An aspartate in a run of strand residues is the most distinctive feature of this site on a bacterial DUF695 domain-containing protein, and several nearby glutamates add to its negative charge. The binder is a 64-residue minibinder. All structures here are modelled, and every effect on binding comes from a calculation, not an experiment.

Target sequence: MSFLSRLFDRSAPQPVQDQAVLIYLDGQGLPDEVYTDCDLMTLEEKLEYELGSGKLGVVDGNEVGPREITIFLYGADAEAMVRGIEPILREYPLCNGARVVVRRGAPGAELREFLVEA

Starting binder sequence: MKIKREIYITWMRKKNADRIDDRVEELLTRSPQPWRIVDAVLLEVERGGGETDLVLILLIEYEE

The two are predicted to dock like this:
């Protein structure tokens, strides 16, 4: 049977990467041991791995304020990115209660959002 | 009545610096209160291997 793995190798052209996933982590409301034991760099590495090290999208930095941590993901298909990272969002404790914003176009495009369930 | 000042640090890869305005706009529109940038510092930080990051440090002011 022909097939599938031979048909859809990674040679495909790279699509325009103007879609985004913004992850607003809870910067202060989680138990103290989460912030001690679950660092942001490790989370970003896990996210990049699940994005196929660039195939679905990229992690392009973060933003830290006194109560907030935001991670920025960009790719050609924001919904595909969300599906790929869903296990990390469920399993990594720093993601508990995070608000995820999905932008399916360039800046100004319509947004949807959801909360990560504990 | 109370003036608050807080620091935000945003980090991105230098090759994607054209997104820096979007980062600032997202931050300033995050709250219904008007936030003001009182000061800003832009740094380039070497990652090793020839890669460079941009670090933007913002001092934000608002009334509580």
């Amino acid at each position: 049977m022909s097939f599938l793995s031979r048909l859809f190798d990674r040679s495909a052209p790279q699509p325009v990467q103007d879609q985004a996933v913004l992850i607003y982590l809870d910067g202060q409301g989680l138990p103290d041991e989460v912030y001690t034991d679950c660092d942001l760099m490790t989370l970003e590495e896990k996210l990049e791995y699940e994005l196929g090290s660039g195939k679905l999208g990229v992690v392009d930095g973060n933003e830290v304020g006194p109560r907030e941590i935001t991670i920025f993901l960009y790719g050609a298909d924001a919904e595909a990115m969300v599906r790929g990272i869903e296990p990390i969002l469920r399993e990594y404790p720093l993601c508990n209660g995070a608000r995820v914003v999905v932008r399916r176009g360039a800046p100004g495009a319509e947004l949807r959002e959801f909360l990560v369930e504990a | 009545m109370k003036i608050k000042r807080e620091i935000y640090i945003t980090w991105m890869r230098k090759k994607n610096a054209d997104r820096i305005d979007d980062r600032v706009e997202e931050l300033l529109t995050r709250s219904p209160q008007p936030w003001r940038i009182v000061d800003a510092v832009l740094l380039e930080v070497e990652r090793g291997g020839g890669e460079t990051d941009l670090v933007l440090i913002l001092l934000i002011e608002y009334e509580e």

The binder's first strand pairs with the target, its Ile9 and Trp11 making backbone hydrogen bonds to target Val64 and Asn62. The aspartate, target Asp60, meets binder Arg13, Asn16, Arg19 and Arg23. Binder Arg30, on the first helix, forms salt bridges with target Glu63 and Glu68. Each step applies swaps to the parent, the best binder up to that point.

Relative to the parent, the Ile9Leu + Asp22Gln variant does essentially nothing to predicted binding. Leu9 keeps the hydrogen bond to target Val64, which uses only the backbone, and Gln22 rests against target Pro107 as the aspartate did. Binder Glu26 loses its hydrogen bond to target Tyr24 but also moves clear of the like-charged Glu63. The starting design remains the parent.

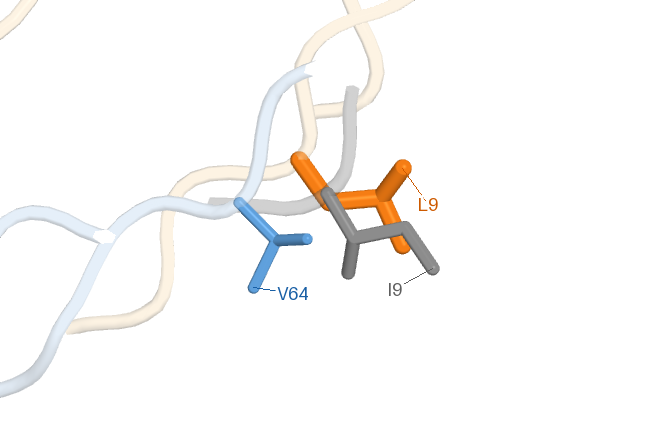
Ile9Leu beside target Val64, with the old side chain in gray, the new one in orange and target residues in blue. In every panel, a dashed line is a polar contact in that particular model; the description keeps to bonds found in a majority of the models.

With Trp11Arg + Ala17Trp, the predicted affinity for the target falls. Arg11 preserves the backbone bond to target Asn62, and position 17, in the first helix, has no lasting target contact with either side chain. The salt bridge from binder Arg19 to target Asp60 disappears, which may explain the decline, although neither swap can be singled out. The pair is dropped.

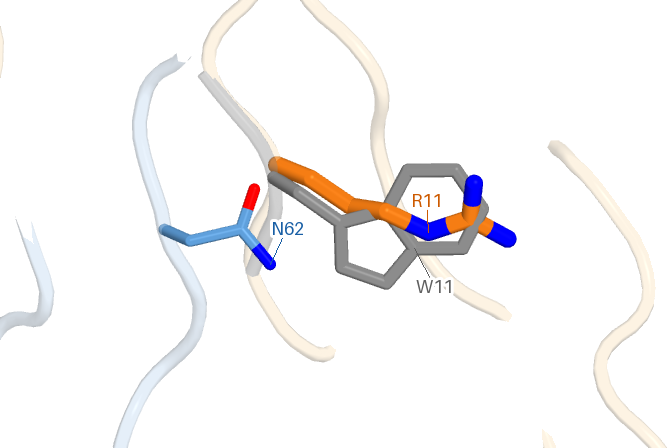
Trp11Arg near target Asn62, with the old binder superimposed on the new pose.

The calculations indicate that Asp22Glu + Arg30Gly strongly disfavors complex formation, and the parent stands. The variant cannot be placed reliably on the target. Glycine removes a side chain that lay against target Tyr24 and paired with Glu63 and Glu68, and it also tends to destabilize helices. That seems a larger disturbance than lengthening the acid beside target Pro107.

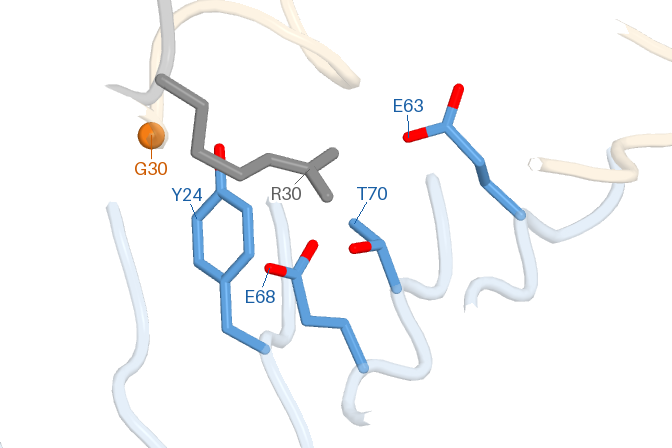
Arg30Gly with target Tyr24, Glu63, Glu68 and Thr70, the variant superimposed on the earlier design's pose.

With Ile7Val + Tyr62Phe, the binder likely ranks below the parent, which is retained. Position 7 only grazes target Val64, Gly65 and Pro66 before and after, while position 62, on the binder's third strand, loses a marginal contact with target Arg67. Binder Asp22 even gains a salt bridge to target Arg103, so the contacts do not account well for the decline.

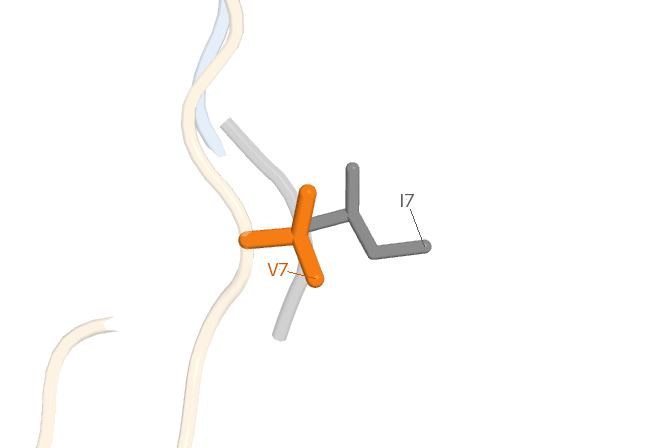
Ile7Val, with no target residue close enough to be drawn.

If the binder acquires Lys2Glu + Trp11Arg, the complex is predicted to be more stable, and this variant becomes the parent. Position 2 stays out of steady contact, Arg11 keeps the backbone bond to target Asn62, and binder Thr10 gains a hydrogen bond to target Glu63. Arginine may suit the acidic surroundings, but the same swap fared worse alongside Ala17Trp, so it cannot take the credit alone.

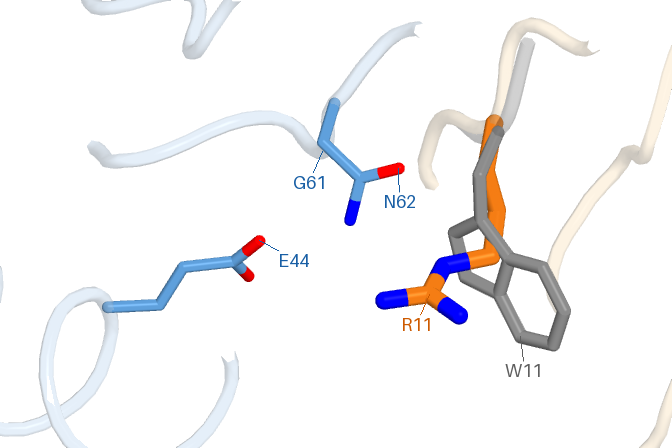
Trp11Arg with target Glu44, Gly61 and Asn62.

The Ile9Tyr + Met12Tyr variant sharply reduces predicted binding and is discarded. No dependable bound arrangement emerges. In the parent, Ile9 bonds to the backbone of target Val64, and Met12 brushes Asp60 and Gly61. Large aromatic rings on this strand may crowd the pairing or disturb the binder's own fold.

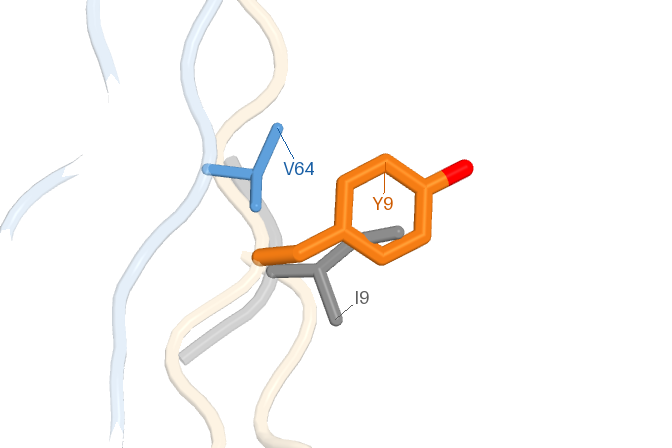
Ile9Tyr beside target Val64.

With Arg23Glu + Arg30Lys, computed affinity falls steeply, and the parent is unchanged. The model finds no convincing placement for the variant. Arg23 had bonded to both the backbone and carboxylate of target Asp60 and leaned on Phe72, so a glutamate there plausibly turns attraction into repulsion. Lys30 keeps its charge but lacks the broad guanidinium group that bridged target Glu63 and Glu68, and may add to the loss.

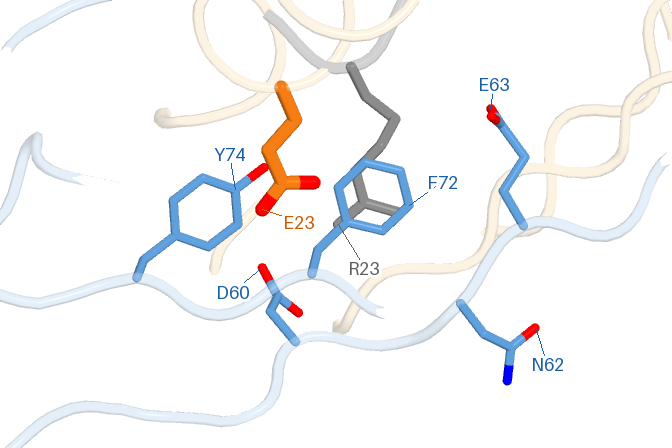
Arg23Glu with target Asp60, Asn62, Glu63, Phe72 and Tyr74, the variant superimposed on the earlier design's pose.

The calculations indicate that Glu25Asn + Thr52Ser is neutral toward complex formation. Position 25 in the first helix and position 52 in the third strand make no persistent target contact before or after, which is consistent with their tolerating these polar replacements. The swaps are not carried forward.

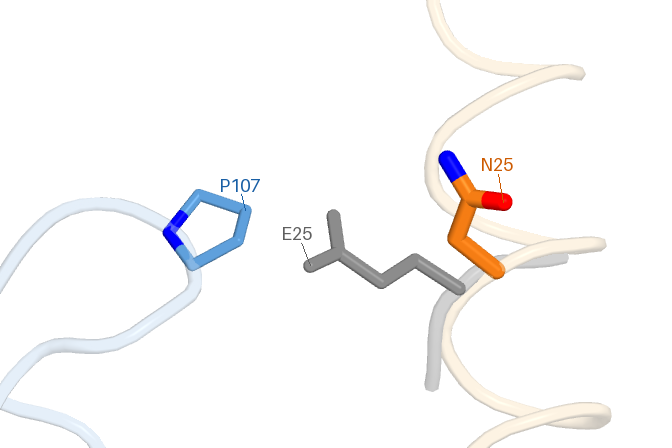
Glu25Asn near target Pro107.

With Thr10Ile + Arg30Gly, the binder likely ranks below the parent and does not replace it. Ile10 still lies against target Glu63 but cannot hydrogen-bond to it, and Gly30 gives up the contacts with Tyr24, Glu63 and Glu68. Binder Arg13 gains bonds to the backbone of target Val59 and Asp60, while Arg19 loses its salt bridge to Asp60. The lost charge pairs probably outweigh the gains.

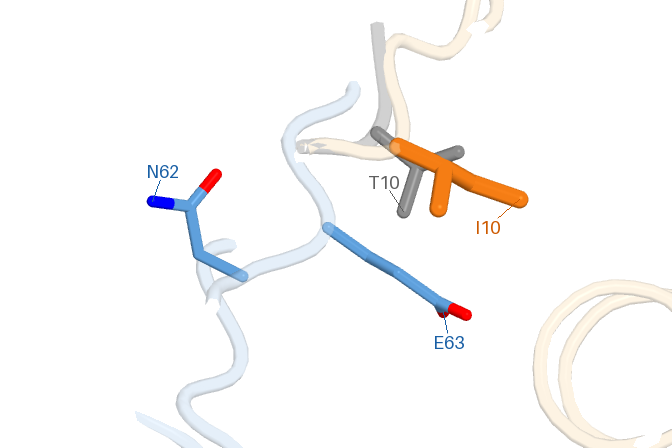
Thr10Ile with target Asn62 and Glu63, the old binder superimposed on the new pose.

If the binder acquires Thr10Met + Arg30Gly, the complex is expected to be much less stable, so the parent stays. Both residues that bonded to target Glu63 are again gone, and this time the binding geometry is unresolved. The variant differs from the previous one only at position 10, so with Gly30 present, methionine fares worse than isoleucine, perhaps because it is more flexible and favors strands less.

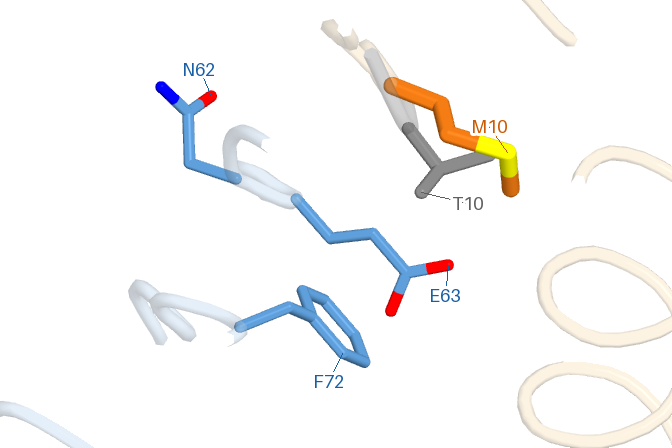
Thr10Met with target Asn62, Glu63 and Phe72.

The Tyr8Met + Asn16Arg variant greatly reduces predicted binding and is set aside. It has no trustworthy docked structure. Tyr8 had covered target Gly65 and Pro66 and hydrogen-bonded to Glu68, a combination of ring and hydroxyl that methionine cannot offer. Asn16, in the loop after the first strand, had bonded to target Asp60, where arginine has a suitable charge but may be too long. Either loss could be responsible.

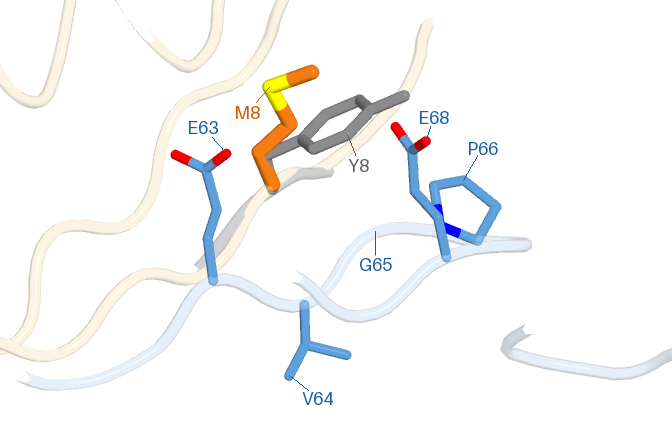
Tyr8Met with target Glu63, Val64, Gly65, Pro66 and Glu68, the variant superimposed on the earlier design's pose.

With Thr10Met + Leu54Tyr, predicted affinity falls, and the pair is rejected. Met10 touches target Glu63 without the threonine's hydrogen bond, and position 54, on the third strand, stays away from the target. Binder Arg13, Arg19 and Arg23 each lose an interaction with target Asp60, although Arg23 picks up the backbone of Asn62. A loosened hold on Asp60 is a plausible cause.

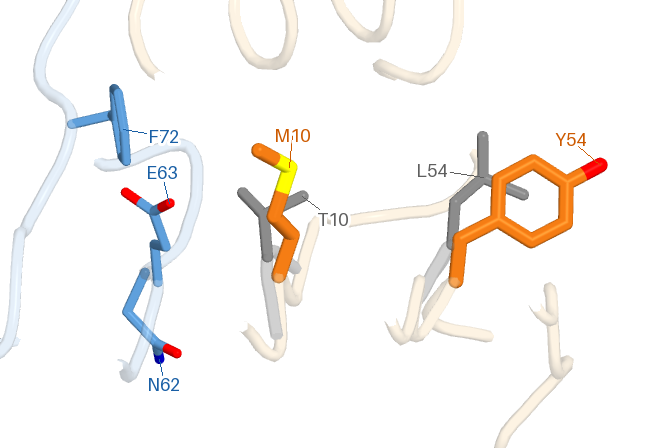
Thr10Met + Leu54Tyr, with target Asn62, Glu63 and Phe72 drawn.

The calculations indicate that Thr10Leu + Met12Gln strongly favors complex formation, making this variant the new parent. Where Met12 only brushed the target, Gln12 hydrogen-bonds to both the backbone and side chain of Asp60, a role that suits an amide. Binder Arg13 gains bonds to the backbone of target Val59 and Asp60, and Tyr8 now also rests on Glu63. Leu10 only skims target Asn62 and Glu63, so the threonine's hydrogen bond is evidently dispensable here. The contacts point toward Gln12, but the two swaps are not separated.

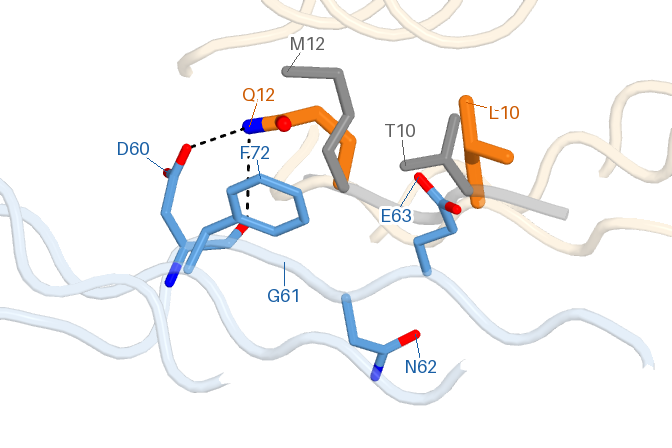
Thr10Leu + Met12Gln with target Asp60, Gly61, Asn62, Glu63 and Phe72.

With Arg11Ser + Gln12Pro, the binder likely ranks far below the parent, which is kept. Its position on the target becomes uncertain. Proline removes the amide side chain that bonded to target Asp60, and its ring fits poorly in a regular strand. It may therefore also upset the neighboring backbone bond from position 11 to target Asn62.

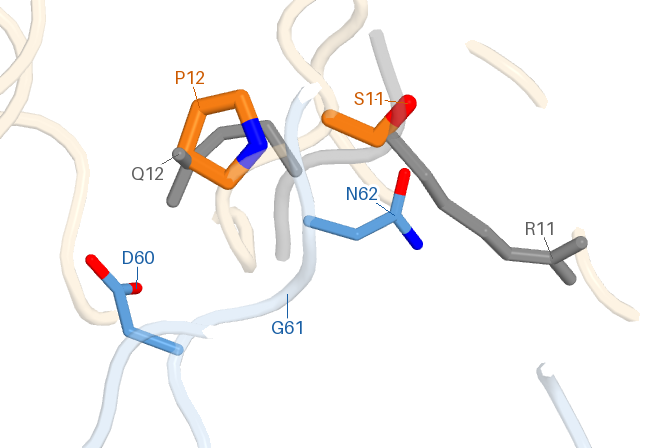
Arg11Ser + Gln12Pro with target Asp60, Gly61 and Asn62.

If the binder acquires Arg11Gln + Gln12Ile, the modelled complex is much less stable, and neither swap is adopted. Gln11 maintains the backbone bond to target Asn62, but Ile12 merely presses against Asp60. A hydrocarbon beside a carboxylate, in place of a hydrogen-bond donor, is a likely penalty, and losing the positive charge at position 11 may contribute.

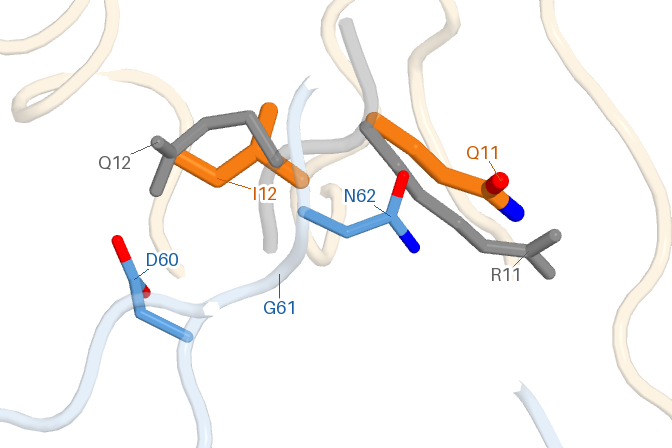
Arg11Gln + Gln12Ile with target Asp60, Gly61 and Asn62.

The Ala17Trp + Asp21Ser variant improves predicted binding and takes over as the parent. Neither helix position contacts the target steadily before or after, and the visible change is that binder Arg13 settles against target Val58. The effect is presumably indirect, perhaps through helix positioning or reduced negative charge. Ala17Trp was earlier part of an unfavorable pair, so tryptophan here is no general remedy.

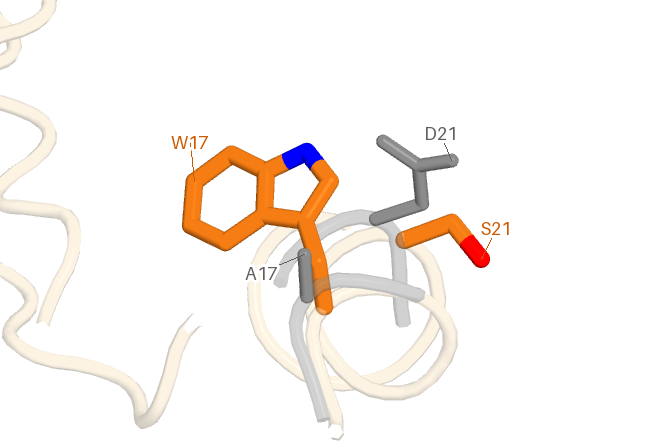
Ala17Trp + Asp21Ser, with no target residue close enough to be drawn.

With Asn16Asp + Arg47Lys, the expected affinity falls, leaving the parent in place. Asp16 replaces a hydrogen bond to target Asp60 with a close approach between negative charges, a probable source of the decline. Lys47, on the second strand, loses the arginine's faint contact with target Glu48 and Val59. Binder Tyr8 also parts from target Glu68, and the salt bridge from Arg13 to Glu48 is lost.

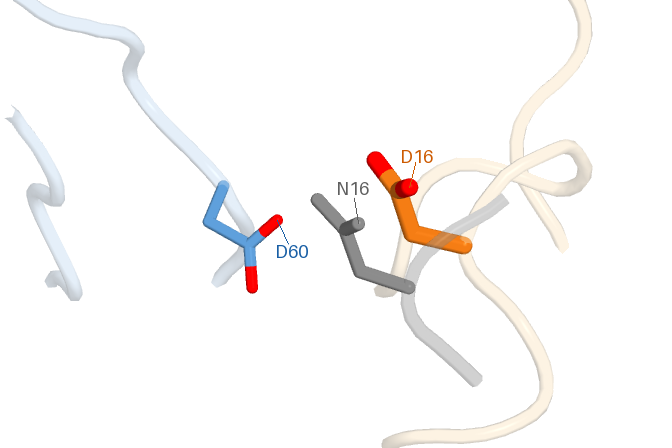
Asn16Asp beside target Asp60.

The calculations indicate that Arg11Trp + Gln12Leu strongly disfavors complex formation, and the variant is dropped. Trp11 keeps the backbone bond to target Asn62 and also lies against that residue, but Leu12 hardly reaches Asp60 and Gly61. Binder Arg13 loses its contacts with target Val58 and Val59, and a new salt bridge from Arg23 to Asp60 does not compensate. As with isoleucine, the missing amide at position 12 is the likely problem, though position 11 changes too.

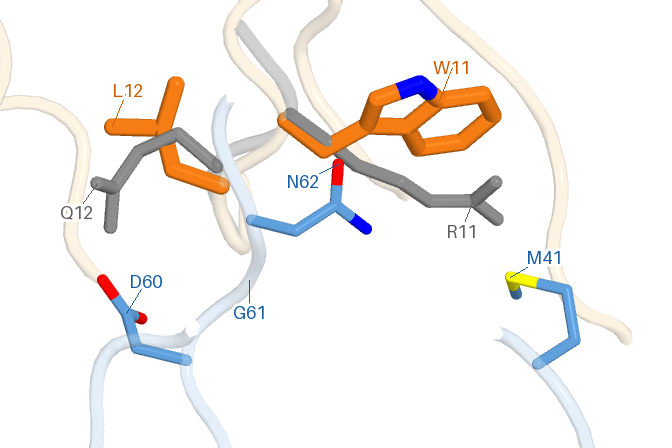
Arg11Trp + Gln12Leu with target Met41, Asp60, Gly61 and Asn62.

With Arg11Leu + Asp22Gln, the binder likely ranks below the parent, and the swaps are not kept. Leu11 retains the backbone bond to target Asn62, and position 22 has no steady contact in either form. Binder Tyr8 loses target Glu68 and Arg13 leaves Val58, despite new salt bridges from Arg13 to Glu44 and from Arg23 to Asp60. Asp22Gln was earlier part of a neutral pair, which suggests, without proving, that removing Arg11 is the costlier change.

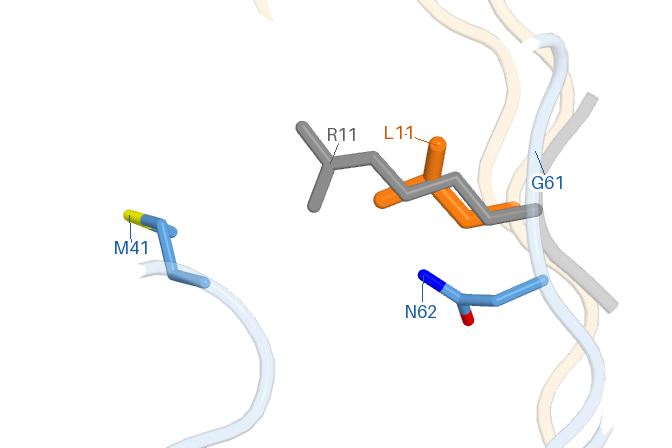
Arg11Leu with target Met41, Gly61 and Asn62.

The best design overall carries Lys2Glu + Thr10Leu + Trp11Arg + Met12Gln + Ala17Trp + Asp21Ser. It is predicted to bind far better than the starting design, and its interface is modelled with confidence.

Final binder sequence: MEIKREIYILRQRKKNWDRISDRVEELLTRSPQPWRIVDAVLLEVERGGGETDLVLILLIEYEE

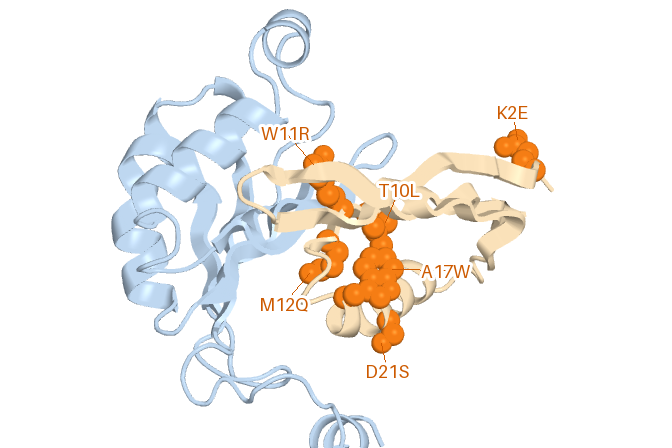
The whole final complex, with the target in pale blue, the binder in pale orange and side chains that differ from the start as orange spheres.

The predictions favor a binder that pairs its first strand with target Asp60, Asn62 and Val64 through the backbone of positions 13, 11 and 9. Around target Asp60 they favor hydrogen-bond donors and positive charge, supplied by binder Gln12, Asn16 and Arg19. Binder Arg13 extends this patch to target Glu48, Val58 and Val59, while Arg23 meets Asn62 and Phe72, and Arg30 pairs with Glu63. At the other end of the strand, binder Tyr8 provides a ring for target Gly65 and Pro66 and a hydroxyl for Glu68, and Glu6 pairs with Arg67. Leucine at position 10 and arginine at 11 belong to the best combination, though their separate contributions are unknown.

The predictions disfavor variants with an acid at binder position 16 or 23, glycine at 30, methionine at 8 or 10, or tyrosine at 9. They also disfavor those with proline or a hydrophobic side chain in place of Gln12. Because the swaps come in pairs, these preferences are inferences, firmest for keeping Gln12 and Arg30, where several variants agree.